# Side-chain substitutions in a minibinder for an archaeal HPt domain-containing protein

The site on this archaeal HPt domain-containing protein posed a problem of mixed chemistry. Methionine, phenylalanine and leucine side chains lay among acidic and basic ones, on a mostly helical surface that ended in an N-terminal loop. A binder had to cover the nonpolar groups while leaving the charged ones either paired or in water.

Target sequence: MSDEFLRMARQEIQSELENLNKIFLSCVNDEQLSNRSVEIARHMHKIKGLAPMMGQEKMGEIAKISDMVVKHISSHGILKGAQGIILDAVKRMSSLCNGQTDIQVDDFKKHVMSTWPDIFEF

The starting design was a 79-residue minibinder that met the site with two helices.

Starting sequence: SERRRRFLRMRKLQRIAKRDKANAQVALAEARRAGGEARREERELRALLRKLEELLAFFDDFVRRERAAEAADRRRRGQ

A model of the two together, with the target as the first chain:
């Protein structure tokens, strides 16, 4: 990947995370999460596509799972507990973006998949 | 609008990724002509091209989704 691509993609990911953090300032329950699920899915979709290209595989995995959850909410309505789980995802991705390398992805994935097994493929 | 500006940034990233793919294809052809000393470079370039193809597929899907969302918004406003 060119340095131009990597620089611009990093800036774009940072912007997506800032927008997600701003959403969660006012999104404090599962109903409010559902009301904004389409907007959140757009942010997650961009991060899912861009992060692996920058060597941020962990961030890409978190965004992929989060995108699946919020897309399910858009189609089927409120998932109990989703606000807390997606907020945790945003915090983990922000930490990865800030250079933290000890962020656990497997425990996040296992928690989400065990909480809603019906919305995930194997 | 801010949504349009974000969309245009993603289109610029798409153009850069297309350029990077074309450059990697030229470099791969050169590595193949150079023979055995370029085997590591050839493997790295093939891996890069695979990633670029996935990224460009993502951009195609992203553009499709944004155009659908814009059309839906126009129908709501332009009844």
């Amino acid at each position: 990947m060119s340095d131009e691509f990597l620089r611009m993609a990093r800036q774009e990911i940072q912007s997506e995370l800032e927008n997600l953090n701003k959403i969660f300032l006012s999104c404090v329950n599962d109903e409010q999460l559902s009301n904004r699920s389409v907007e959140i899915a757009r942010h997650m979709h961009k991060i899912k596509g861009l992060a692996p290209m920058m060597g941020q595989e962990k961030m890409g995995e978190i965004a992929k799972i989060s995108d699946m959850v919020v897309k399910h909410i858009s189609s089927h309505g409120i998932l109990k507990g989703a606000q807390g789980i997606i907020l945790d995802a945003v915090k983990r991705m922000s930490s990865l973006c800030n250079g933290q390398t000890d962020i656990q992805v497997d425990d996040f994935k296992k928690h989400v998949m065990s909480t809603w097994p019906d919305i995930f493929e194997f | 609008s801010e949504r349009r500006r974000r969309f245009l940034r993603m289109r610029k990233l798409q153009r850069i990724a297309k350029r990077d793919k074309a450059n990697a294809q030229v470099a791969l052809a050169e590595a193949r002509r150079a023979g055995g000393e370029a085997r590591r470079e050839e493997r790295e370039l093939r891996a890069l091209l695979r990633k670029l193809e996935e990224l460009l597929a993502f951009f195609d899907d992203f553009v499709r989704r944004e155009r659908a969302a814009e059309a839906a918004d126009r129908r709501r406003r332009g009844q």

All structures and binding outcomes described here were computed, and none was measured in an assay. Each step was made on the baseline, meaning the best design up to that point, and was compared with it. Substitutions were always in the binder.

Step 1. Leu52, on the binder's second helix, rested against the target's Met1 and was changed to Ile. Computed binding went up sharply, and the variant became the baseline. Ile52 still touched Met1, and the binder's Asp20 now did too. The two isomers differ in where they branch, so a better fit around the target's N-terminus was the likely reason.

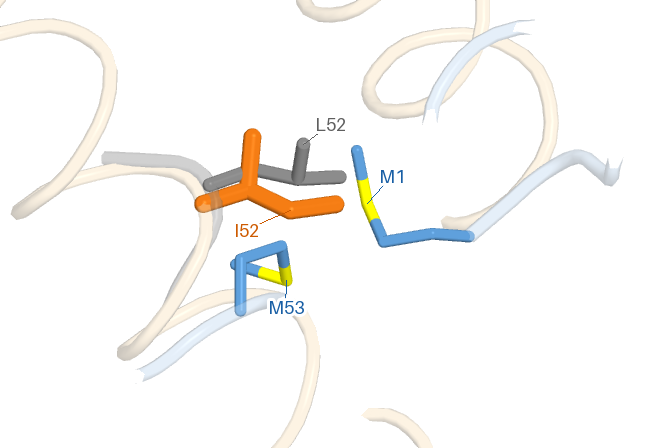
Leu52 to Ile beside Met1 and Met53, with the old side chain gray, the new one orange and the target's residues blue. Only one of the repeated predictions is pictured each time, with dashes for its possible hydrogen bonds; a bond that most other predictions lack is treated as absent in the text.

Step 2. Arg32 to Ile was combined with Arg65 to Tyr. Arg32 had no lasting target contact, while Arg65 lay against the target's His45 and near its like-charged Lys71. The pair was predicted to be advantageous and was carried forward. Neither new residue held a target contact. Relief of charge repulsion or an effect within the binder may have helped, but neither substitution could be credited alone.

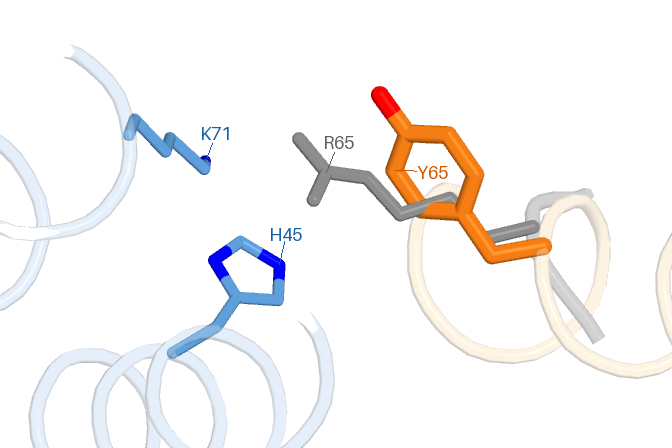
Arg65 to Tyr, shown with the target's His45 and Lys71.

Step 3. Three substitutions came together: Arg6 to Ala, Glu42 to Gln, and Tyr65 back to Arg. Arg6 had grazed the target's Asn19, and the other two had no regular partner there. Computed binding went up, making this the baseline. Ala6 brushed the target's Glu12 and Lys46, and Arg65 returned to its earlier contacts. The binder's Arg3 and Met10 gained packing against the target's Arg42 and Lys46, respectively. Removing Arg6 may have eased the approach to this basic patch, though that substitution was not isolated.

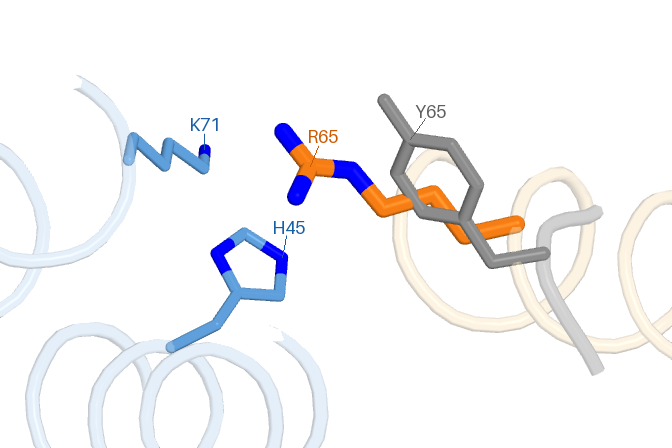
Tyr65 to Arg, shown with the target's His45 and Lys71.

Step 4. Met10 to Phe was paired with Phe62 to Glu. Met10 had lain across the target's Glu12, Lys46 and Leu50, and Phe62 against that same lysine. The prediction was that the pair was damaging, and it was dropped. Phe10 kept the methionine's partners, but Glu62 left Lys46 and hydrogen-bonded to the target's His45. The binder's Arg3 and Lys51 also lost contacts. Either missing aromatic cover at 62 or extra bulk at 10 could have been responsible.

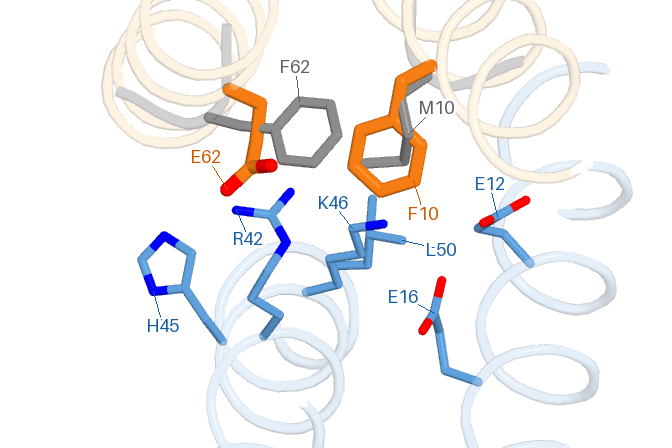
Met10 to Phe and Phe62 to Glu among the target's Glu12, His45, Lys46 and Leu50.

Step 5. Arg9, which formed a salt bridge with the target's Glu12, was changed to Leu, and Arg65, against the target's His45, to Pro. Computed binding went down steeply, so the baseline stood. Leu9 touched Glu12 without pairing its charge, and Pro65 held no contact. Proline lacks the backbone NH that supports a helix, so distortion of the second helix may have compounded the loss of the salt bridge.

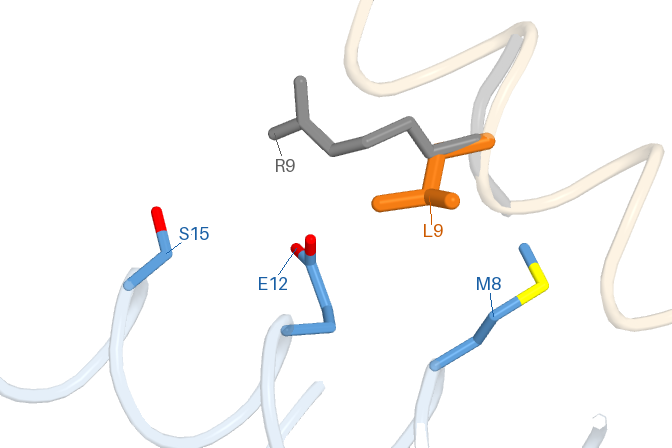
Arg9 to Leu near the target's Met8, Glu12 and Ser15.

Step 6. Leu13, on the first helix, nestled among the target's Phe5, Met8 and Ala9 and was changed to Gly. This was predicted to be severely damaging and was not kept. The variant could not be placed reliably on the target. Glycine probably left a hole in the nonpolar interface, and its flexibility may also have loosened the helix.

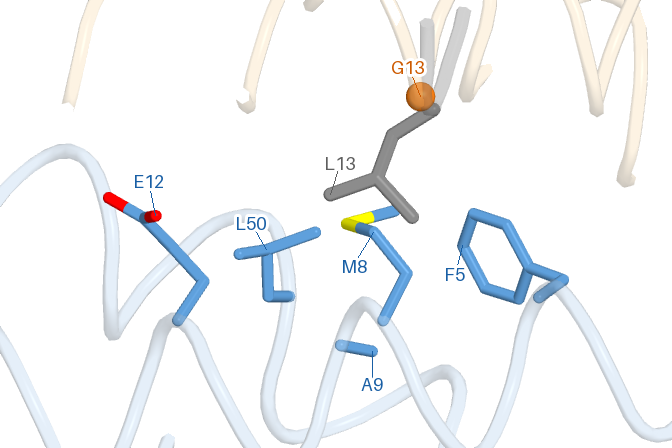
Leu13 to Gly among the target's Phe5, Met8, Ala9, Glu12 and Leu50.

Step 7. Ala17, whose methyl group met the target's Phe5, was changed to Trp. Computed binding went down by a large margin, and alanine stayed. No dependable bound arrangement emerged, so there were no new contacts to read. A plausible explanation was that the indole ring needed much more room than this position offered.

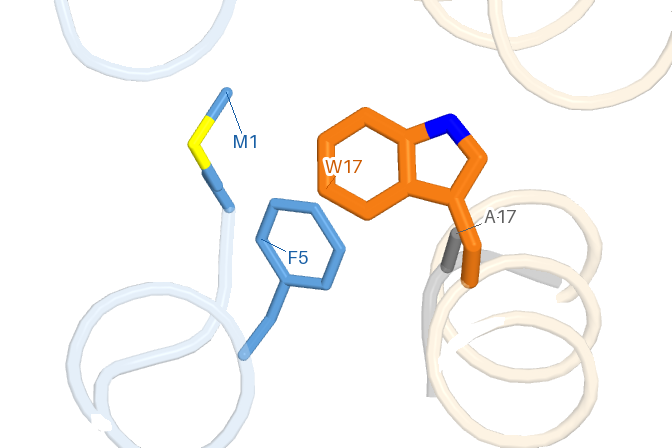
Ala17 to Trp beside the target's Met1 and Phe5.

Step 8. Ile52, in contact with the target's Met1, was changed to Tyr. The substitution was predicted to be damaging and was set aside. Tyr52 touched Met1 and hydrogen-bonded to its backbone, and the binder's Leu55 also reached that methionine, but the binder's Asp20 and Leu48 lost it. The bond from the binder's Lys51 to the backbone of the target's Pro52 disappeared too. The new hydrogen bond apparently did not repay the disturbance around it.

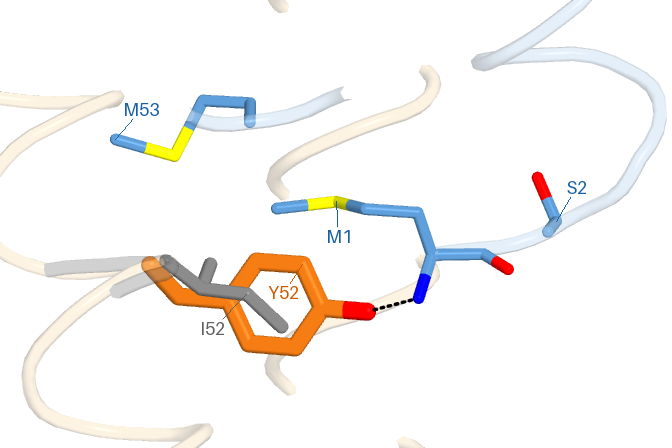
Ile52 to Tyr with the target's Met1, Ser2 and Met53.

Step 9. Arg3 to Met accompanied Ala17 to Trp. Arg3 had lain against the target's like-charged Arg42, and Ala17 against its Phe5. Computed binding went far down, and neither substitution was retained. Once more the binder had no trustworthy placement. Because Trp17 alone had done the same in step 7, it was the probable cause, and removing a like-charge pairing did not rescue it.

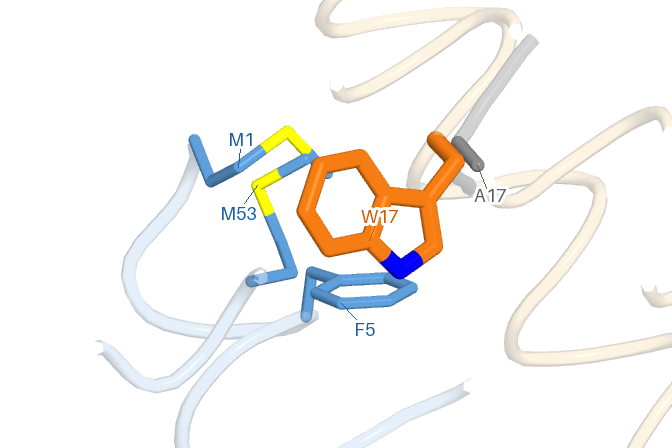
Ala17 to Trp, laid onto the earlier design's pose, with the target's Met1, Phe5 and Met53.

Step 10. Phe62, against the target's Lys46, was changed to Tyr, and Arg65, beside the target's His45 and Lys71, to Glu. The pair was predicted to be tolerated, with no gain to displace the baseline. Tyr62 preserved the packing on Lys46, while Glu65 found no lasting partner. Reversing the charge near Lys71 thus produced no salt bridge, perhaps because this edge position was too exposed to water.

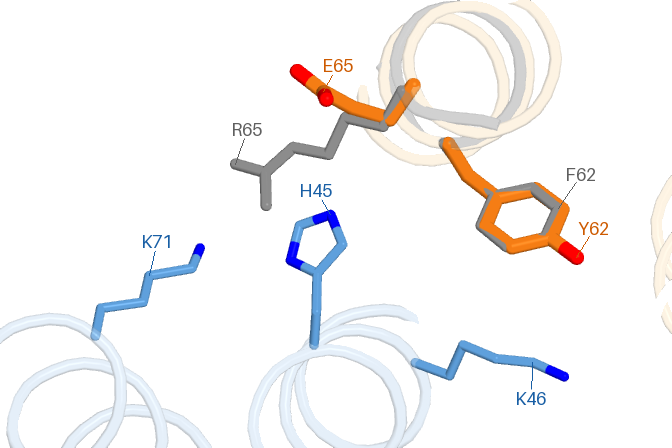
Arg65 to Glu and Phe62 to Tyr near the target's His45, Lys46 and Lys71.

Step 11. This step joined Ile16 to Trp, Ala17 to Leu and Glu66 to Gln. On the target, Ile16 had covered Glu4, Phe5 and Met8, Ala17 had met Phe5, and Glu66 had only skimmed Arg42. The set was predicted to be strongly damaging and was discarded. Trp16 lost Phe5, Leu17 reached the target's Met1 as well as Phe5, and Gln66 held no contact. The binder's Arg19 lost its bonds to the target's Ser2 and Glu4, and its Met10 left the target's Leu50. Added bulk at two adjacent positions may have shifted the first helix.

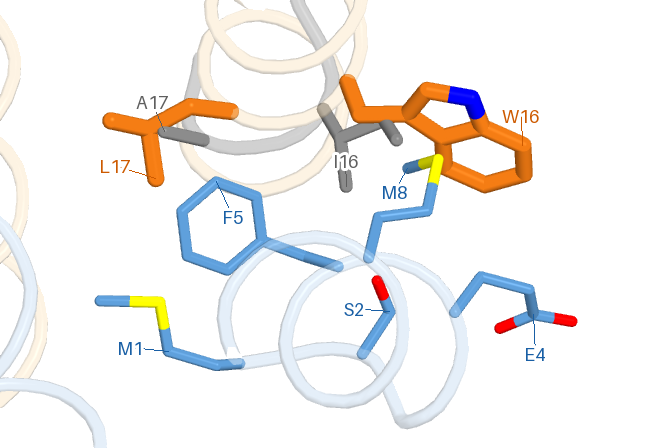
Ile16 to Trp and Ala17 to Leu with the target's Met1, Ser2, Glu4, Phe5 and Met8.

Step 12. Phe62 to Tyr was made alone, at the ring that leaned on the target's Lys46. Computed binding stayed level, and the baseline kept Phe. Tyr62 made the same contact, suggesting that the ring did the work and the hydroxyl added little. Set beside step 10, this also implied that Arg65 to Glu had been roughly neutral.

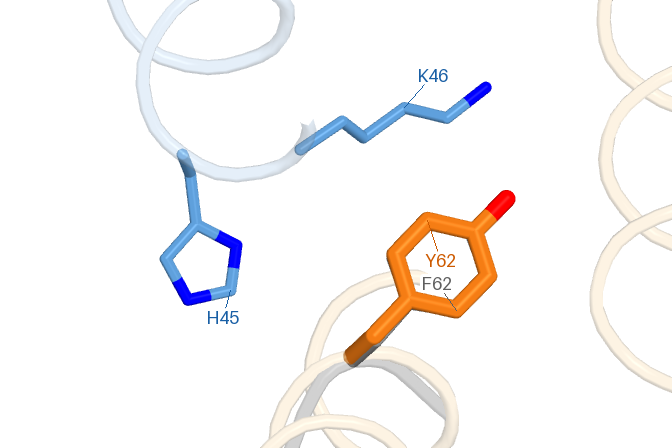
Phe62 to Tyr beside the target's His45 and Lys46.

Step 13. Arg3, which touched the target's Arg42 despite their shared charge, was changed to Pro. The substitution was predicted to be tolerated but no better, and it was not adopted. Pro3 had no persistent target contact, so lost packing and relieved repulsion may have cancelled. Proline is also easier to accommodate in a helix's first turn, where the backbone NH has no helical partner anyway.

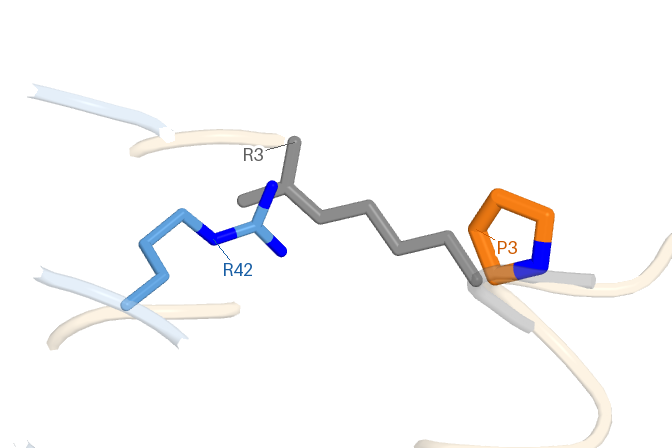
Arg3 to Pro near the target's Arg42.

Step 14. Leu13 to Met came with Asp61 to Leu. Leu13 had sat among the target's Phe5, Met8 and Ala9, and Asp61 had hydrogen-bonded to its His45. Computed binding was essentially unchanged, and the baseline remained. Met13 kept the leucine's partners and added the target's Glu12, while Leu61 lay against His45. Methionine seemed to fill the same space adequately, and packing at 61 may have made up for the hydrogen bond.

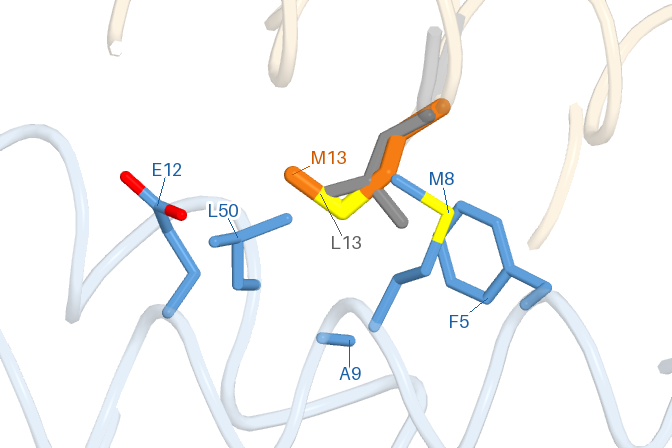
Leu13 to Met among the target's Phe5, Met8, Ala9, Glu12 and Leu50.

Step 15. Asp20 to Asn was combined with Ala72 to Glu. Asp20 had touched the target's Met1 and Ser2 and hydrogen-bonded to the serine, whereas Ala72 had no regular target contact. Computed binding went down heavily, and the pair was rejected. Asn20 kept those contacts and Glu72 made none, although the binder's Arg19 lost its bond to Ser2 and its Phe58 left the target's Leu50. These changes hardly explained so large a drop. The charge of Asp20 may have mattered near the target's N-terminus, but Glu72 could not be excluded.

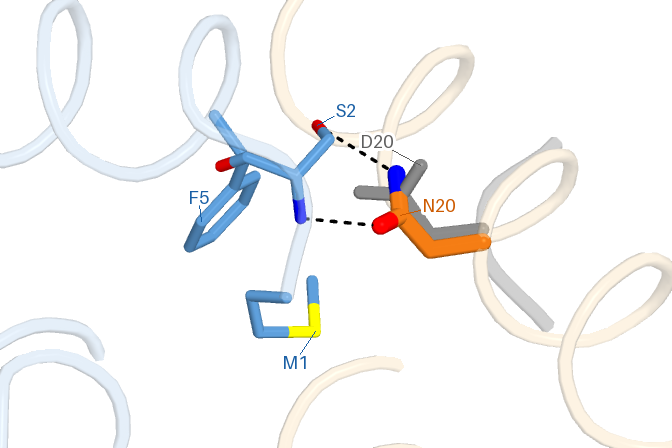
Asp20 to Asn with the target's Met1, Ser2 and Phe5.

Step 16. Gln14, which had no stable partner on the target, was changed to Glu, and Phe62, on the target's Lys46, to Tyr. The prediction was that both were tolerated together, without benefit, so the baseline held. Tyr62 again covered Lys46. Glu14 stayed out of contact, which probably explained why its new charge mattered little.

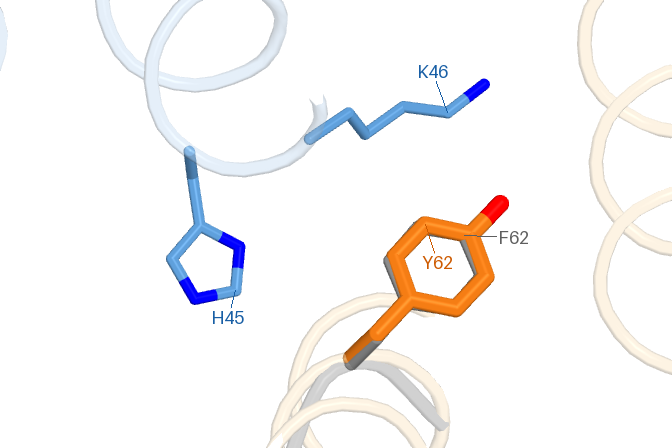
Phe62 to Tyr, drawn with the target's His45 and Lys46.

Step 17. Phe62, the ring against the target's Lys46, was changed to Ser. Computed binding went down, and Phe was retained. Ser62 only grazed the target's His45. The binder's Met10 lost the target's Lys46 and Leu50, and its Arg3 stopped packing against the target's Arg42, although its Leu13 gained the target's Glu12. Together with the Tyr and Glu variants, this suggested that a ring at 62 both covered the lysine's hydrocarbon stem and supported nearby packing.

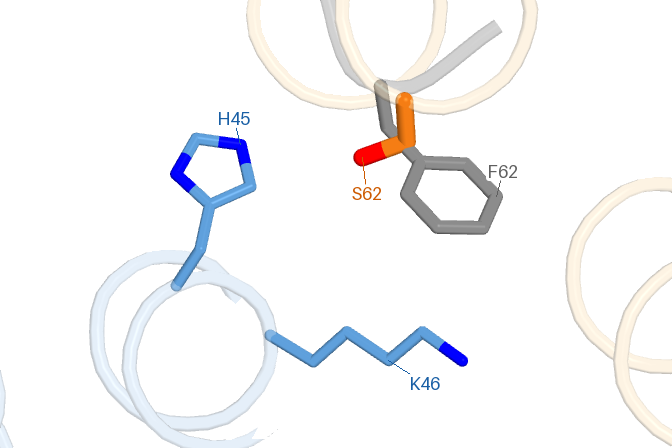
Phe62 to Ser beside the target's His45 and Lys46.

The best design overall was the baseline from step 3, whose computed binding was far above that of the start. It carried Arg6 to Ala, Arg32 to Ile, Glu42 to Gln and Leu52 to Ile, and its interface was predicted with confidence.

Final sequence: SERRRAFLRMRKLQRIAKRDKANAQVALAEAIRAGGEARREQRELRALLRKIEELLAFFDDFVRRERAAEAADRRRRGQ

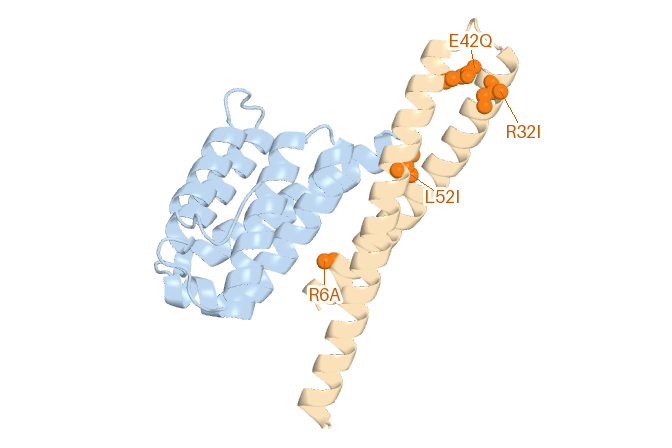
The final complex, with the target pale blue, the binder pale orange and the side chains that differ from the start as orange spheres.

For this target, the predictions favored a closely fitted nonpolar center. The binder's Met10, Leu13, Ile16, Ala17, Leu55, Phe58 and Phe59 covered the surface around the target's Phe5, Met8, Leu50 and Met53. Position 13 suited a sizeable nonpolar side chain such as Leu or Met, position 17 a small one, and position 62 an aromatic ring against the target's Lys46. At 52, beside the target's Met1, Ile was preferred to both Leu and Tyr.

Around that center, the favored design paired its Arg9, Arg19 and Lys51 with the target's Glu12, Glu4 and Glu57, and its Asp20 with the target's Ser2, though none of these pairings was tested alone. Binder positions 3, 14, 61 and 65 accepted some variation. The predictions argued against Gly at 13, bulk at 17 and loss of the ring at 62. Less certainly, because the substitutions came in groups, they also argued against enlarging 16, removing the charge at 9 or 20, and placing proline within the second helix.